Variants of an antibody Fv against cold shock-like protein CspD

The target was cold shock-like protein CspD: MDIGIVKWFNNVKGFGFITSDVCEGDIFAHFSEIQAEGYRSLKVGQKVQFELVQGERGASASNITPISEKTL

The starting Fv, with its heavy (H:) and light (L:) chains each numbered sequentially, was: VH: QVQLVQSGAEVKKPGASVKVSCKASGYISELDSIHWVRQAPGQGLEWMGRILLLNGNAKYAPRLQDRVTMTRDTSTSTVYMELSSLRSEDTAVYYCARVDIIRGTTFNVWGQGTTVTVSS VL: DVVMTQSPLSLPVTLGQPASISCKSSQSLADFFGYNALNWFQQRPGQSPRRLIYKASNRASGVPDRFSGSGSGTDFTLKISRVEAEDVGVYYCMQTLYGPFTFGQGTRLEIK

Predicted starting complex, target first:
């Protein structure tokens, strides 16, 4: 699993982008990939774990899991 | 400001291993990663892999993944790159470089390089 | 792996004249927004690499404005508008969109 930071996320449209060191391009994040009960949204600056998927349109994130600010 | 200071030159025989250190001085975020790039004499640059400081997860170039290991020691702000089963073609200068995902800056801080010579 | 091909590999230039280096990738480096994960580095003799250009066209901090990058997709160019003596060295393009990250072969710039 890779680590990234949410660059932005549009809650109405259900997608956004993640920044990570594994790919200098913006990494697409769709709400359907968010592994959370209830709210399937992300916030700017939120830390996430994800799996990088390289596709025809570029990089996307799967299995997006928010990292708690107090996890450590 | 961040500086990366690497360990000194090494001379090794084929079949041995080498472990190069890269110590960060100054502020470094747990979300930063340290990437390793090497350069054989008179040759170009080759990306070897990287280690994420948060959890020590590493990704390696497929060509090297059987022989390279990257580790970190958070107490000393130091990362290590170990290359095993050395061959003469591993003779190179080994560089570490910082990637800061918070600021989005990549490869803007480099270590001074560590010369590793593999000879019989 | 994404193959990065530079040309020329050796570039003798008269002091004060422009220089141009081509870099071609084996696949598109454009992300979803059309930004290209293509970087240019300078390595002066005996020194570590120095980043000049990121995202194809953005100058890194402290890089003189005589350096410029352009291109998109698979074709990229580094230009030096007026070569100075301190520009001697080897120039590398590097893609950072796909792992493993890969460099071009390098272009050695010399003053003739």
């Amino acid at each position: 699993m890779d680590i990234g930071i949410v660059k932005w996320f549009n809650n109405v449209k259900g997608f956004g982008f993640i920044t990570s060191d594994v790919c200098e391009g913006d990494i697409f994040a769709h709400f359907s990939e968010i592994q959370a009960e209830g709210y399937r949204s992300l916030k700017v600056g939120q830390k996430v774990q994800f799996e990088l998927v390289q596709g025809e349109r570029g990089a996307s994130a799967s299995n997006i899991t928010p990292i708690s600010e107090k996890t450590l | 400001q961040v500086q990366l200071v690497q360990s000194g030159a090494e001379v090794k025989k084929p079949g041995a291993s080498v472990k190069v250190s890269c110590k960060a001085s100054g502020y470094i975020s747990e979300l930063d990663s340290i990437h390793w790039v090497r350069q054989a004499p008179g040759q170009g640059l080759e990306w070897m892999g990287r280690i994420l400081l948060l959890n020590g997860n590493a990704k390696y170039a497929p060509r090297l993944q059987d022989r390279v290991t990257m580790t970190r020691d958070t107490s000393t702000s130091t990362v290590y790159m170990e290359l095993s089963s050395l061959r003469s073609e591993d003779t190179a200068v080994y560089y570490c470089a910082r990637v800061d995902i918070i600021r989005g800056t990549t490869f803007n801080v480099w270590g001074q390089g560590t010369t590793v010579t593999v000879s019989s | 792996d994404v193959v990065m091909t530079q040309s020329p590999l050796s570039l003798p230039v008269t002091l004060g004249q422009p220089a141009s280096i081509s870099c071609k990738s084996s696949q598109s480096l454009a992300d979803f927004f059309g930004y290209n994960a293509l970087n240019w580095f300078q390595q002066r003799p005996g020194q570590s690499p120095r980043r000049l250009i990121y995202k194809a066209s953005n100058r890194a901090s402290g890089v003189p404005d005589r350096f410029s990058g352009s291109g998109s997709g698979t074709d990229f160019t580094l230009k030096i508008s007026r070569v100075e003596a301190e520009d001697v060295g080897v120039y590398y393009c590097m893609q950072t969109l796909y792992g493993p990250f890969t460099f071009g072969q390098g272009t050695r710039l010399e003053i003739k």

All structures and binding effects reported here were predicted, and none was measured.

(1) The predicted binding outlook for L:p.Phe32Glu was likely negative relative to the starting design. In CDR-L1, L:Phe32 had rested against Phe17 and Arg57 of the target, whose residues carry no prefix here. The mutant could not be placed with confidence, so its contacts were unknown, but replacing an aromatic ring with a carboxylate plausibly cost nonpolar packing. The phenylalanine was retained.

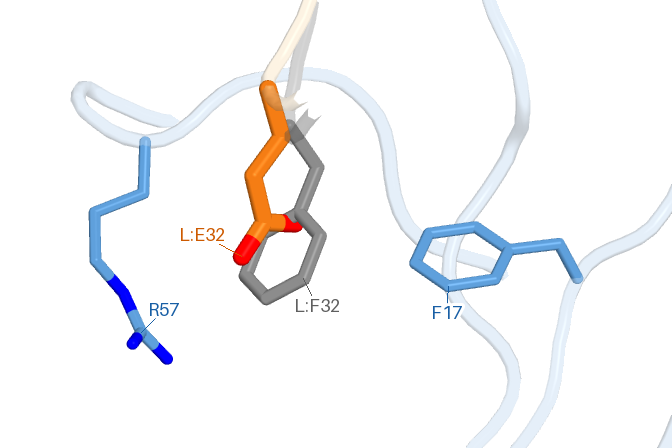
Close-up of L:p.Phe32Glu, with the old side chain in gray, the new one in orange, and target residues Phe17 and Arg57 in blue. The close-ups each come from a single predicted structure, whose polar contacts are dashed; a bond that most other predictions lack is treated as absent in the text.

(2) The L:p.Thr96Ser mutant was predicted to bind about as well as the starting design. In CDR-L3, L:Thr96 had packed against Glu24 and formed hydrogen bonds with it, including one between the backbones. Serine preserves the hydroxyl, but without a reliable pose the reason for the tie remained open. The change was not adopted.

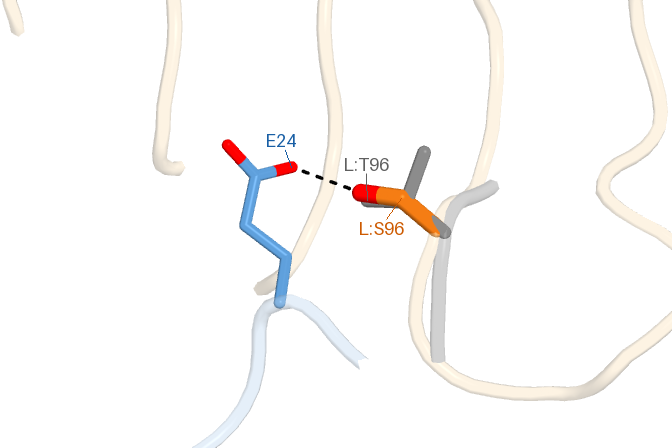
Close-up of L:p.Thr96Ser with target residue Glu24.

(3) After L:p.Gly99Leu, predicted binding was tentatively improved. The CDR-L3 glycine had made no steady target contact, whereas leucine lay against Val22 and formed a hydrogen bond from its backbone to Gln54. L:Leu97 lost its own backbone bond to Gln54. Either the added packing or a less flexible loop could have helped. This mutant became the best design so far.

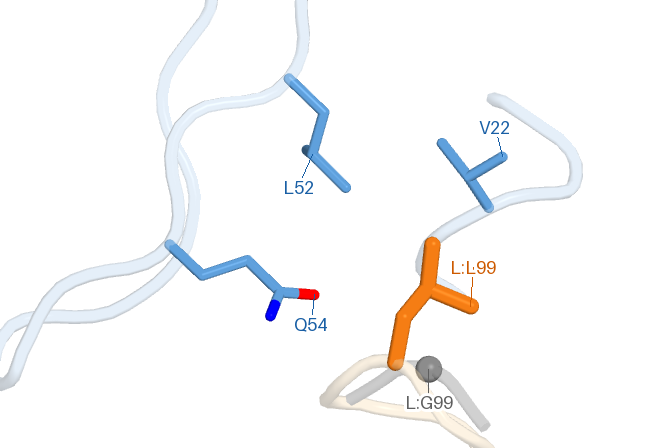
Close-up of L:p.Gly99Leu with target residues Val22, Leu52 and Gln54.

(4) Against the best design so far, L:p.Asp31Asn likely tied on predicted binding. The CDR-L1 aspartate had touched Gly25 and bonded to the backbone of Asp26, bringing like charges close together. The neutral amide packed against both residues and hydrogen-bonded to Asp26. Elsewhere, H:Asn57 gained a bond to Asp2, while L:Tyr98 lost contact with Gln54. The repulsion had apparently cost little, and the aspartate stayed.

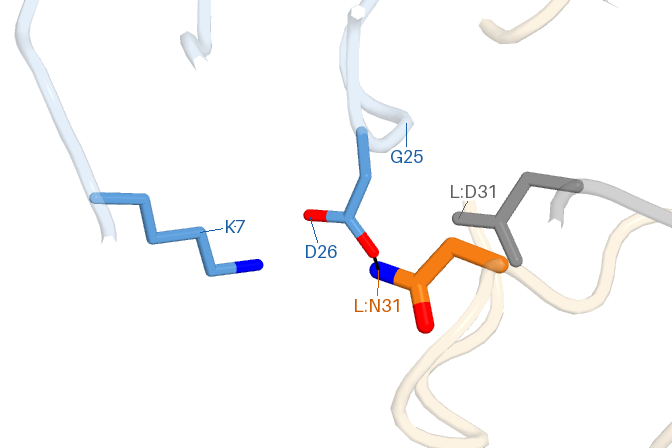
Close-up of L:p.Asp31Asn with target residues Lys7, Gly25 and Asp26.

(5) For H:p.Asn55Ile, the computed binding outlook was likely negative. This CDR-H2 position exchanged a hydrogen bond to the Met1 backbone for nonpolar contact with Ile3 and Leu72. Its neighbour H:Leu54 lost Ile3, H:Leu31 shifted from Lys47 to Ile5, and L:Ala37 lost its packing against Glu24. Isoleucine may therefore have displaced existing packing while sacrificing a polar bond. It was set aside.

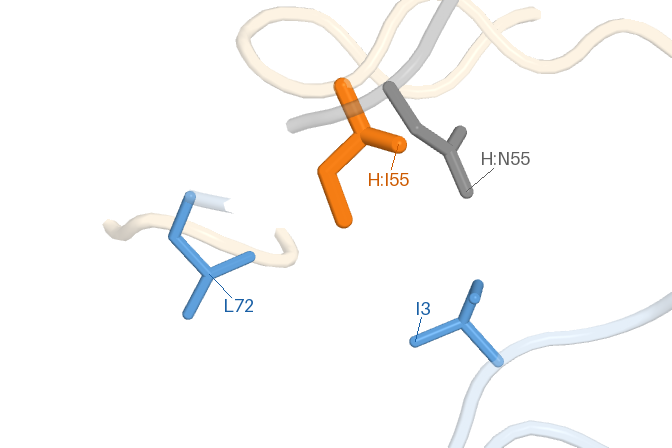
Close-up of H:p.Asn55Ile with target residues Ile3 and Leu72, the old binder superimposed on the new pose.

(6) The H:p.Val99Arg mutant was predicted to bind worse. Like the CDR-H3 valine, arginine lay against Asp21, and it added hydrogen bonds to the backbones of Ser20 and Cys23. Although some packing appeared elsewhere, H:His35 lost its bond to Asp21, H:Ile101 its contact with Ile5, and H:Thr106 its packing against Glu24. The long, charged side chain probably disturbed its neighbours, and valine was kept.

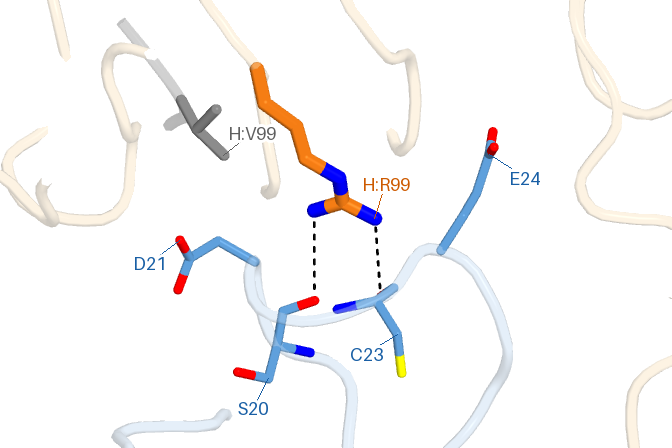
Close-up of H:p.Val99Arg with target residues Ser20, Asp21, Cys23 and Glu24.

(7) Modelled binding after H:p.Ser33Gly was tentatively unchanged. The CDR-H1 serine had packed against Asp21 and hydrogen-bonded to it, while glycine only grazed it. The bond from H:Asn57 to Met1 and the contact of H:Lys59 with Val22 also disappeared. The hydroxyl thus seemed dispensable, perhaps because other residues also held Asp21. Serine remained in place.

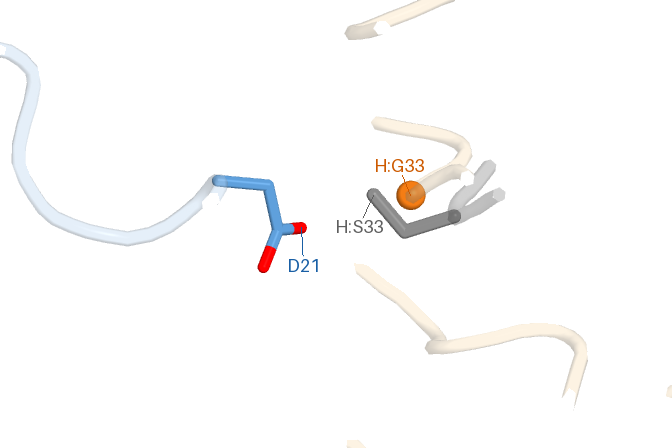
Close-up of H:p.Ser33Gly with target residue Asp21.

(8) Against the best design so far, H:p.Thr106Trp likely won on predicted binding, by a wide margin. The CDR-H3 threonine had engaged only Glu24, through packing and a hydrogen bond, whereas tryptophan spread across Asp21, Cys23 and Glu24. H:Leu31 gained contact with Ile5 and H:Ile101 with Thr19, and L:Leu97 regained its bond to Gln54. Broad coverage of the target loop by the indole apparently outweighed the loss of polar links from H:His35 to Asp21, H:Arg50 to Asp2 and H:Asn57 to Met1. The change was carried forward.

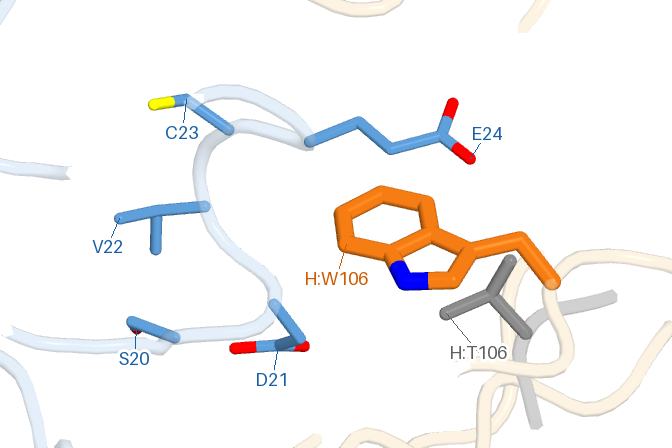
Close-up of H:p.Thr106Trp with target residues Ser20 through Glu24.

(9) The predicted outlook for H:p.Trp106Lys was strongly negative. Lysine replaced the ring's packing across Asp21, Cys23 and Glu24 with a hydrogen bond to the Ser20 backbone. H:His35 and H:Arg50 recovered their lost links, but the salt bridge from H:Glu30 to Lys47 broke, and the recently gained contacts with Ile5 and Thr19 vanished. Even beside an acidic loop, positive charge seemed a poor substitute for a broad ring. Tryptophan was retained.

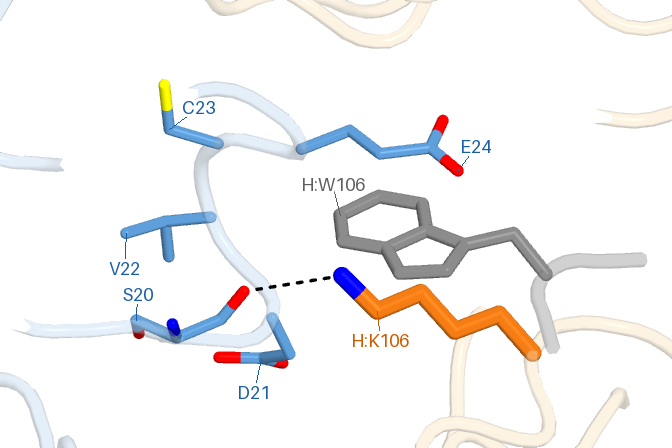
Close-up of H:p.Trp106Lys with target residues Ser20 through Glu24.

(10) The H:p.Ser33Arg mutant was predicted to bind far worse. Where serine had hydrogen-bonded to Asp21, arginine formed a salt bridge and also reached the Ile3 backbone. H:His35 regained Asp21, while H:Leu54 lost Ile3 and L:Asp31 lost its bond to Asp26. These contacts did not explain so large a decline, although crowding at a tight site might. The change was rejected.

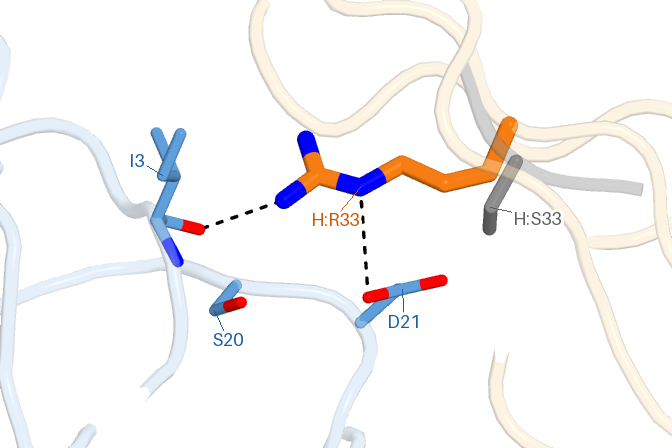
Close-up of H:p.Ser33Arg with target residues Ile3, Ser20 and Asp21.

(11) After L:p.Phe32Tyr, computed binding appeared unchanged. Phenylalanine by then lay against Phe17, Phe28 and Gly58, and tyrosine kept both aromatic partners while touching Arg57 in place of Gly58. Together with the glutamate result, this suggested that the ring mattered and the added hydroxyl did little. Phenylalanine was kept.

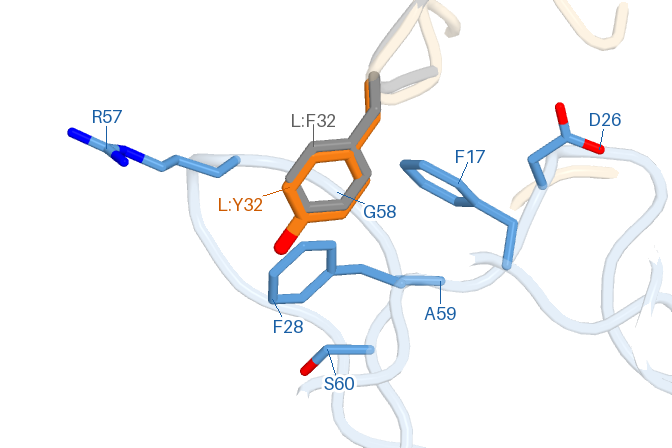
Close-up of L:p.Phe32Tyr with target residues including Phe17, Phe28, Arg57 and Gly58.

(12) Against the best design so far, L:p.Leu99Asn likely tied on predicted binding. Leucine's packing against Val22 was lost and asparagine found no stable partner, though L:Phe32 gained a backbone bond with Arg57. The earlier benefit at this position may therefore have owed more to replacing a flexible glycine than to hydrophobic contact. Leucine stayed.

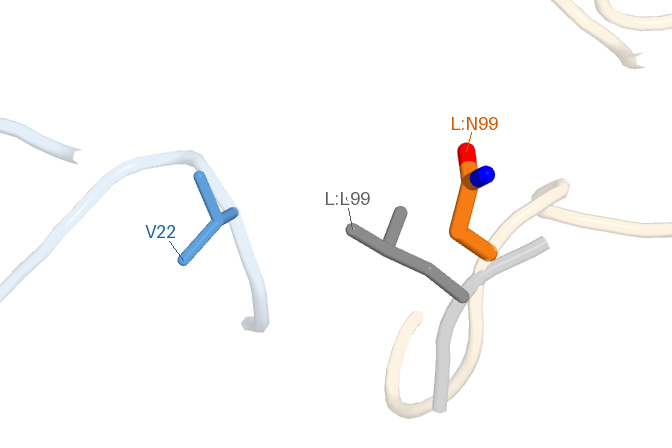
Close-up of L:p.Leu99Asn with target residue Val22.

(13) The modelled binding outlook for H:p.Val99Ile was likely neutral. Valine only brushed Asp21 in this background, and the slightly larger isoleucine packed against it. H:Leu31 gained contact with Leu72, while H:Ile101 lost Thr19. The site seemed to accommodate an extra aliphatic carbon without rewarding it, and the change was not adopted.

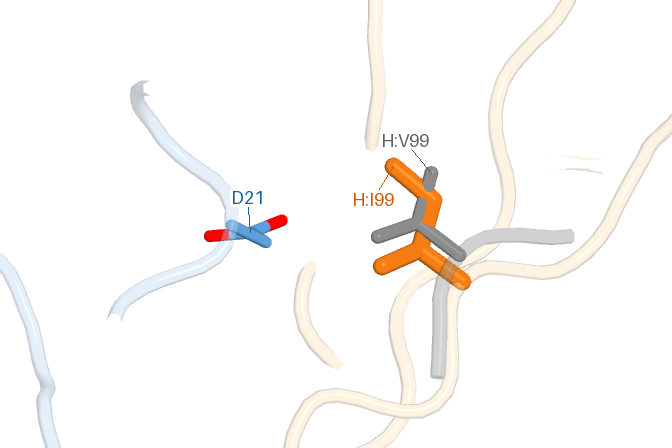
Close-up of H:p.Val99Ile with target residue Asp21.

(14) The H:p.Ser33Gln mutant was predicted to bind far worse. No dependable structure showed what replaced the serine's packing and hydrogen bond with Asp21. Since glycine had been tolerated, while both a charged and a neutral long side chain fared badly, limited space was the simplest inference. Serine was retained.

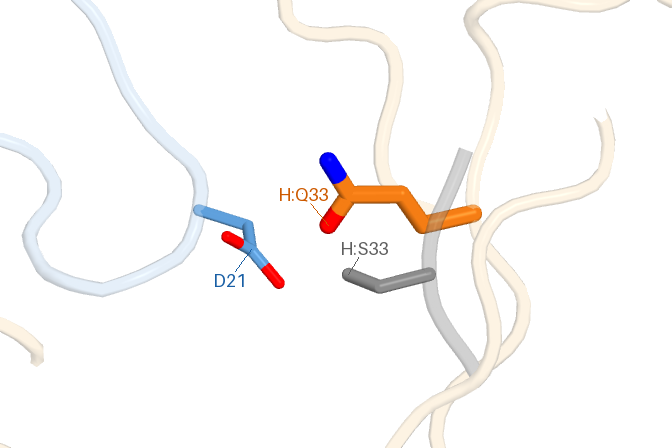
Close-up of H:p.Ser33Gln with target residue Asp21.

(15) Predicted binding after L:p.Thr96Val was tentatively reduced. Valine kept the backbone bond with Glu24 and packed against it, but lacked threonine's side-chain hydrogen bond. Glu24 also lost its hydrogen bond with L:Asn39 and its salt bridge with the framework residue L:Arg51, while gaining contact with L:Lys55. Disruption of this wider polar network probably contributed to the decline. The mutant was set aside.

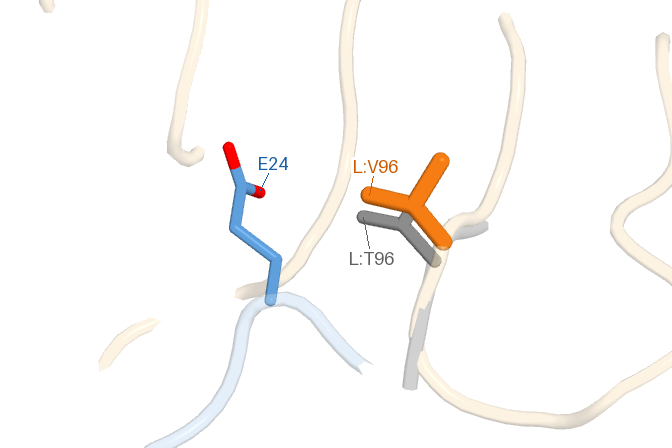
Close-up of L:p.Thr96Val with target residue Glu24.

(16) Against the best design so far, L:p.Thr96Phe likely tied on computed binding. Like valine, phenylalanine kept the backbone bond and traded the hydroxyl's bond for packing against Glu24, which again met L:Lys55. This time L:Asn39 and L:Arg51 held on to Glu24, although L:Asp31 lost its bond to Asp26. The comparison suggested that the surrounding network mattered more than the hydroxyl itself. Threonine remained.

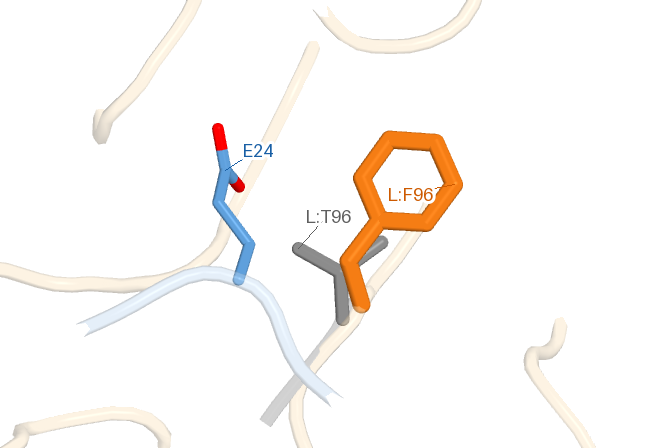
Close-up of L:p.Thr96Phe with target residue Glu24.

(17) For H:p.Arg50Tyr, the predicted binding outlook was likely negative. The CDR-H2 arginine had formed a salt bridge with Asp21, whereas tyrosine merely rested against it. H:Lys59 also lost contact with Val22, and H:Ile101 with Thr19. A neutral ring presumably left the carboxylate less well compensated, and arginine was kept.

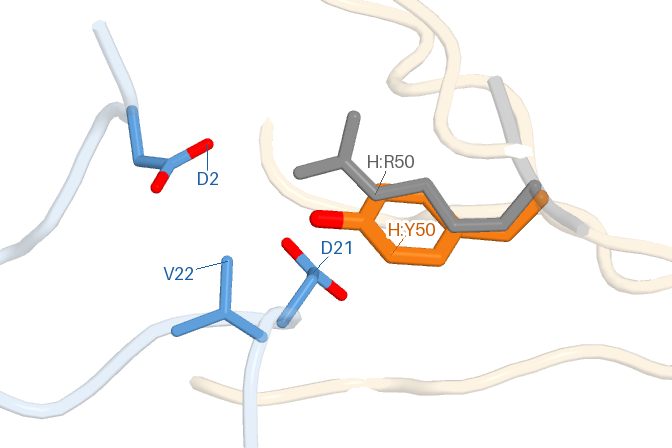
Close-up of H:p.Arg50Tyr with target residues Asp2, Asp21 and Val22.

(18) The L:p.Ala37Ile mutant was predicted to bind better. The CDR-L1 alanine had scarcely reached Glu24 and Gly25, while isoleucine packed against both, plausibly filling a gap. L:Phe32 gained a backbone bond with Arg57, L:Leu97 met Gly58, and L:Tyr98 bonded to the Gly58 backbone. In exchange, L:Phe33 lost contact with Asp26 and L:Leu97 its bond to Gln54. The change was carried forward.

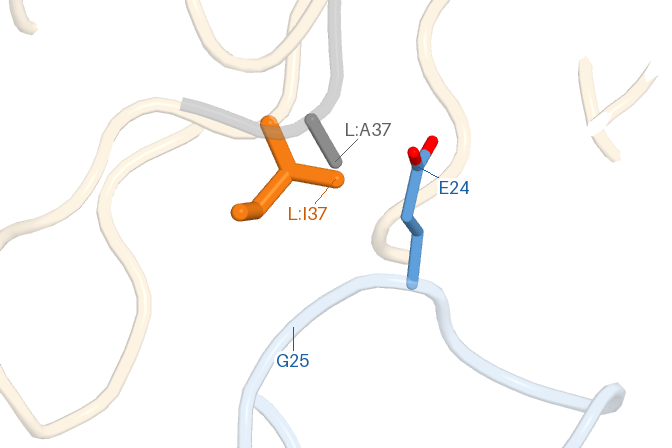
Close-up of L:p.Ala37Ile with target residues Glu24 and Gly25.

The best design overall combined L:p.Gly99Leu, H:p.Thr106Trp and L:p.Ala37Ile. It was predicted to bind far better than the starting design, and its interface was modelled with confidence.

Its sequence was: VH: QVQLVQSGAEVKKPGASVKVSCKASGYISELDSIHWVRQAPGQGLEWMGRILLLNGNAKYAPRLQDRVTMTRDTSTSTVYMELSSLRSEDTAVYYCARVDIIRGTWFNVWGQGTTVTVSS VL: DVVMTQSPLSLPVTLGQPASISCKSSQSLADFFGYNILNWFQQRPGQSPRRLIYKASNRASGVPDRFSGSGSGTDFTLKISRVEAEDVGVYYCMQTLYLPFTFGQGTRLEIK

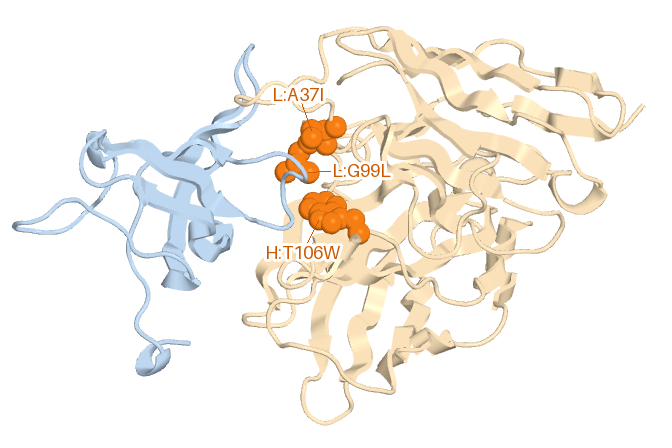
The whole final complex, with the target in pale blue, the binder in pale orange, and the side chains that differ from the start as orange spheres.

Taken together, the predictions favoured a binder that covered the target's acidic loop from Asp21 to Asp26 closely while preserving polar partners for Asp21 and Glu24. Coverage was best supplied by a broad aromatic side chain, H:Trp106, and a branched aliphatic one, L:Ile37. Asp21 was best served by the positive charge of H:Arg50, a small residue such as H:Ser33, and a modest aliphatic residue such as H:Val99. Glu24 was held by L:Asn39, L:Arg51 and the backbone of L:Thr96, where serine and phenylalanine were also tolerated. The predictions further favoured an aromatic ring such as L:Phe32 against Phe17 and Phe28, and leucine or asparagine in place of L:Gly99.

They disfavoured long side chains in place of H:Ser33, arginine for H:Val99, lysine for H:Trp106, tyrosine for H:Arg50, isoleucine for H:Asn55, glutamate for L:Phe32 and valine for L:Thr96. Every positive charge added near the acidic loop lowered predicted binding, so the predictions favoured keeping the existing salt bridges to that loop and improving the fit around them.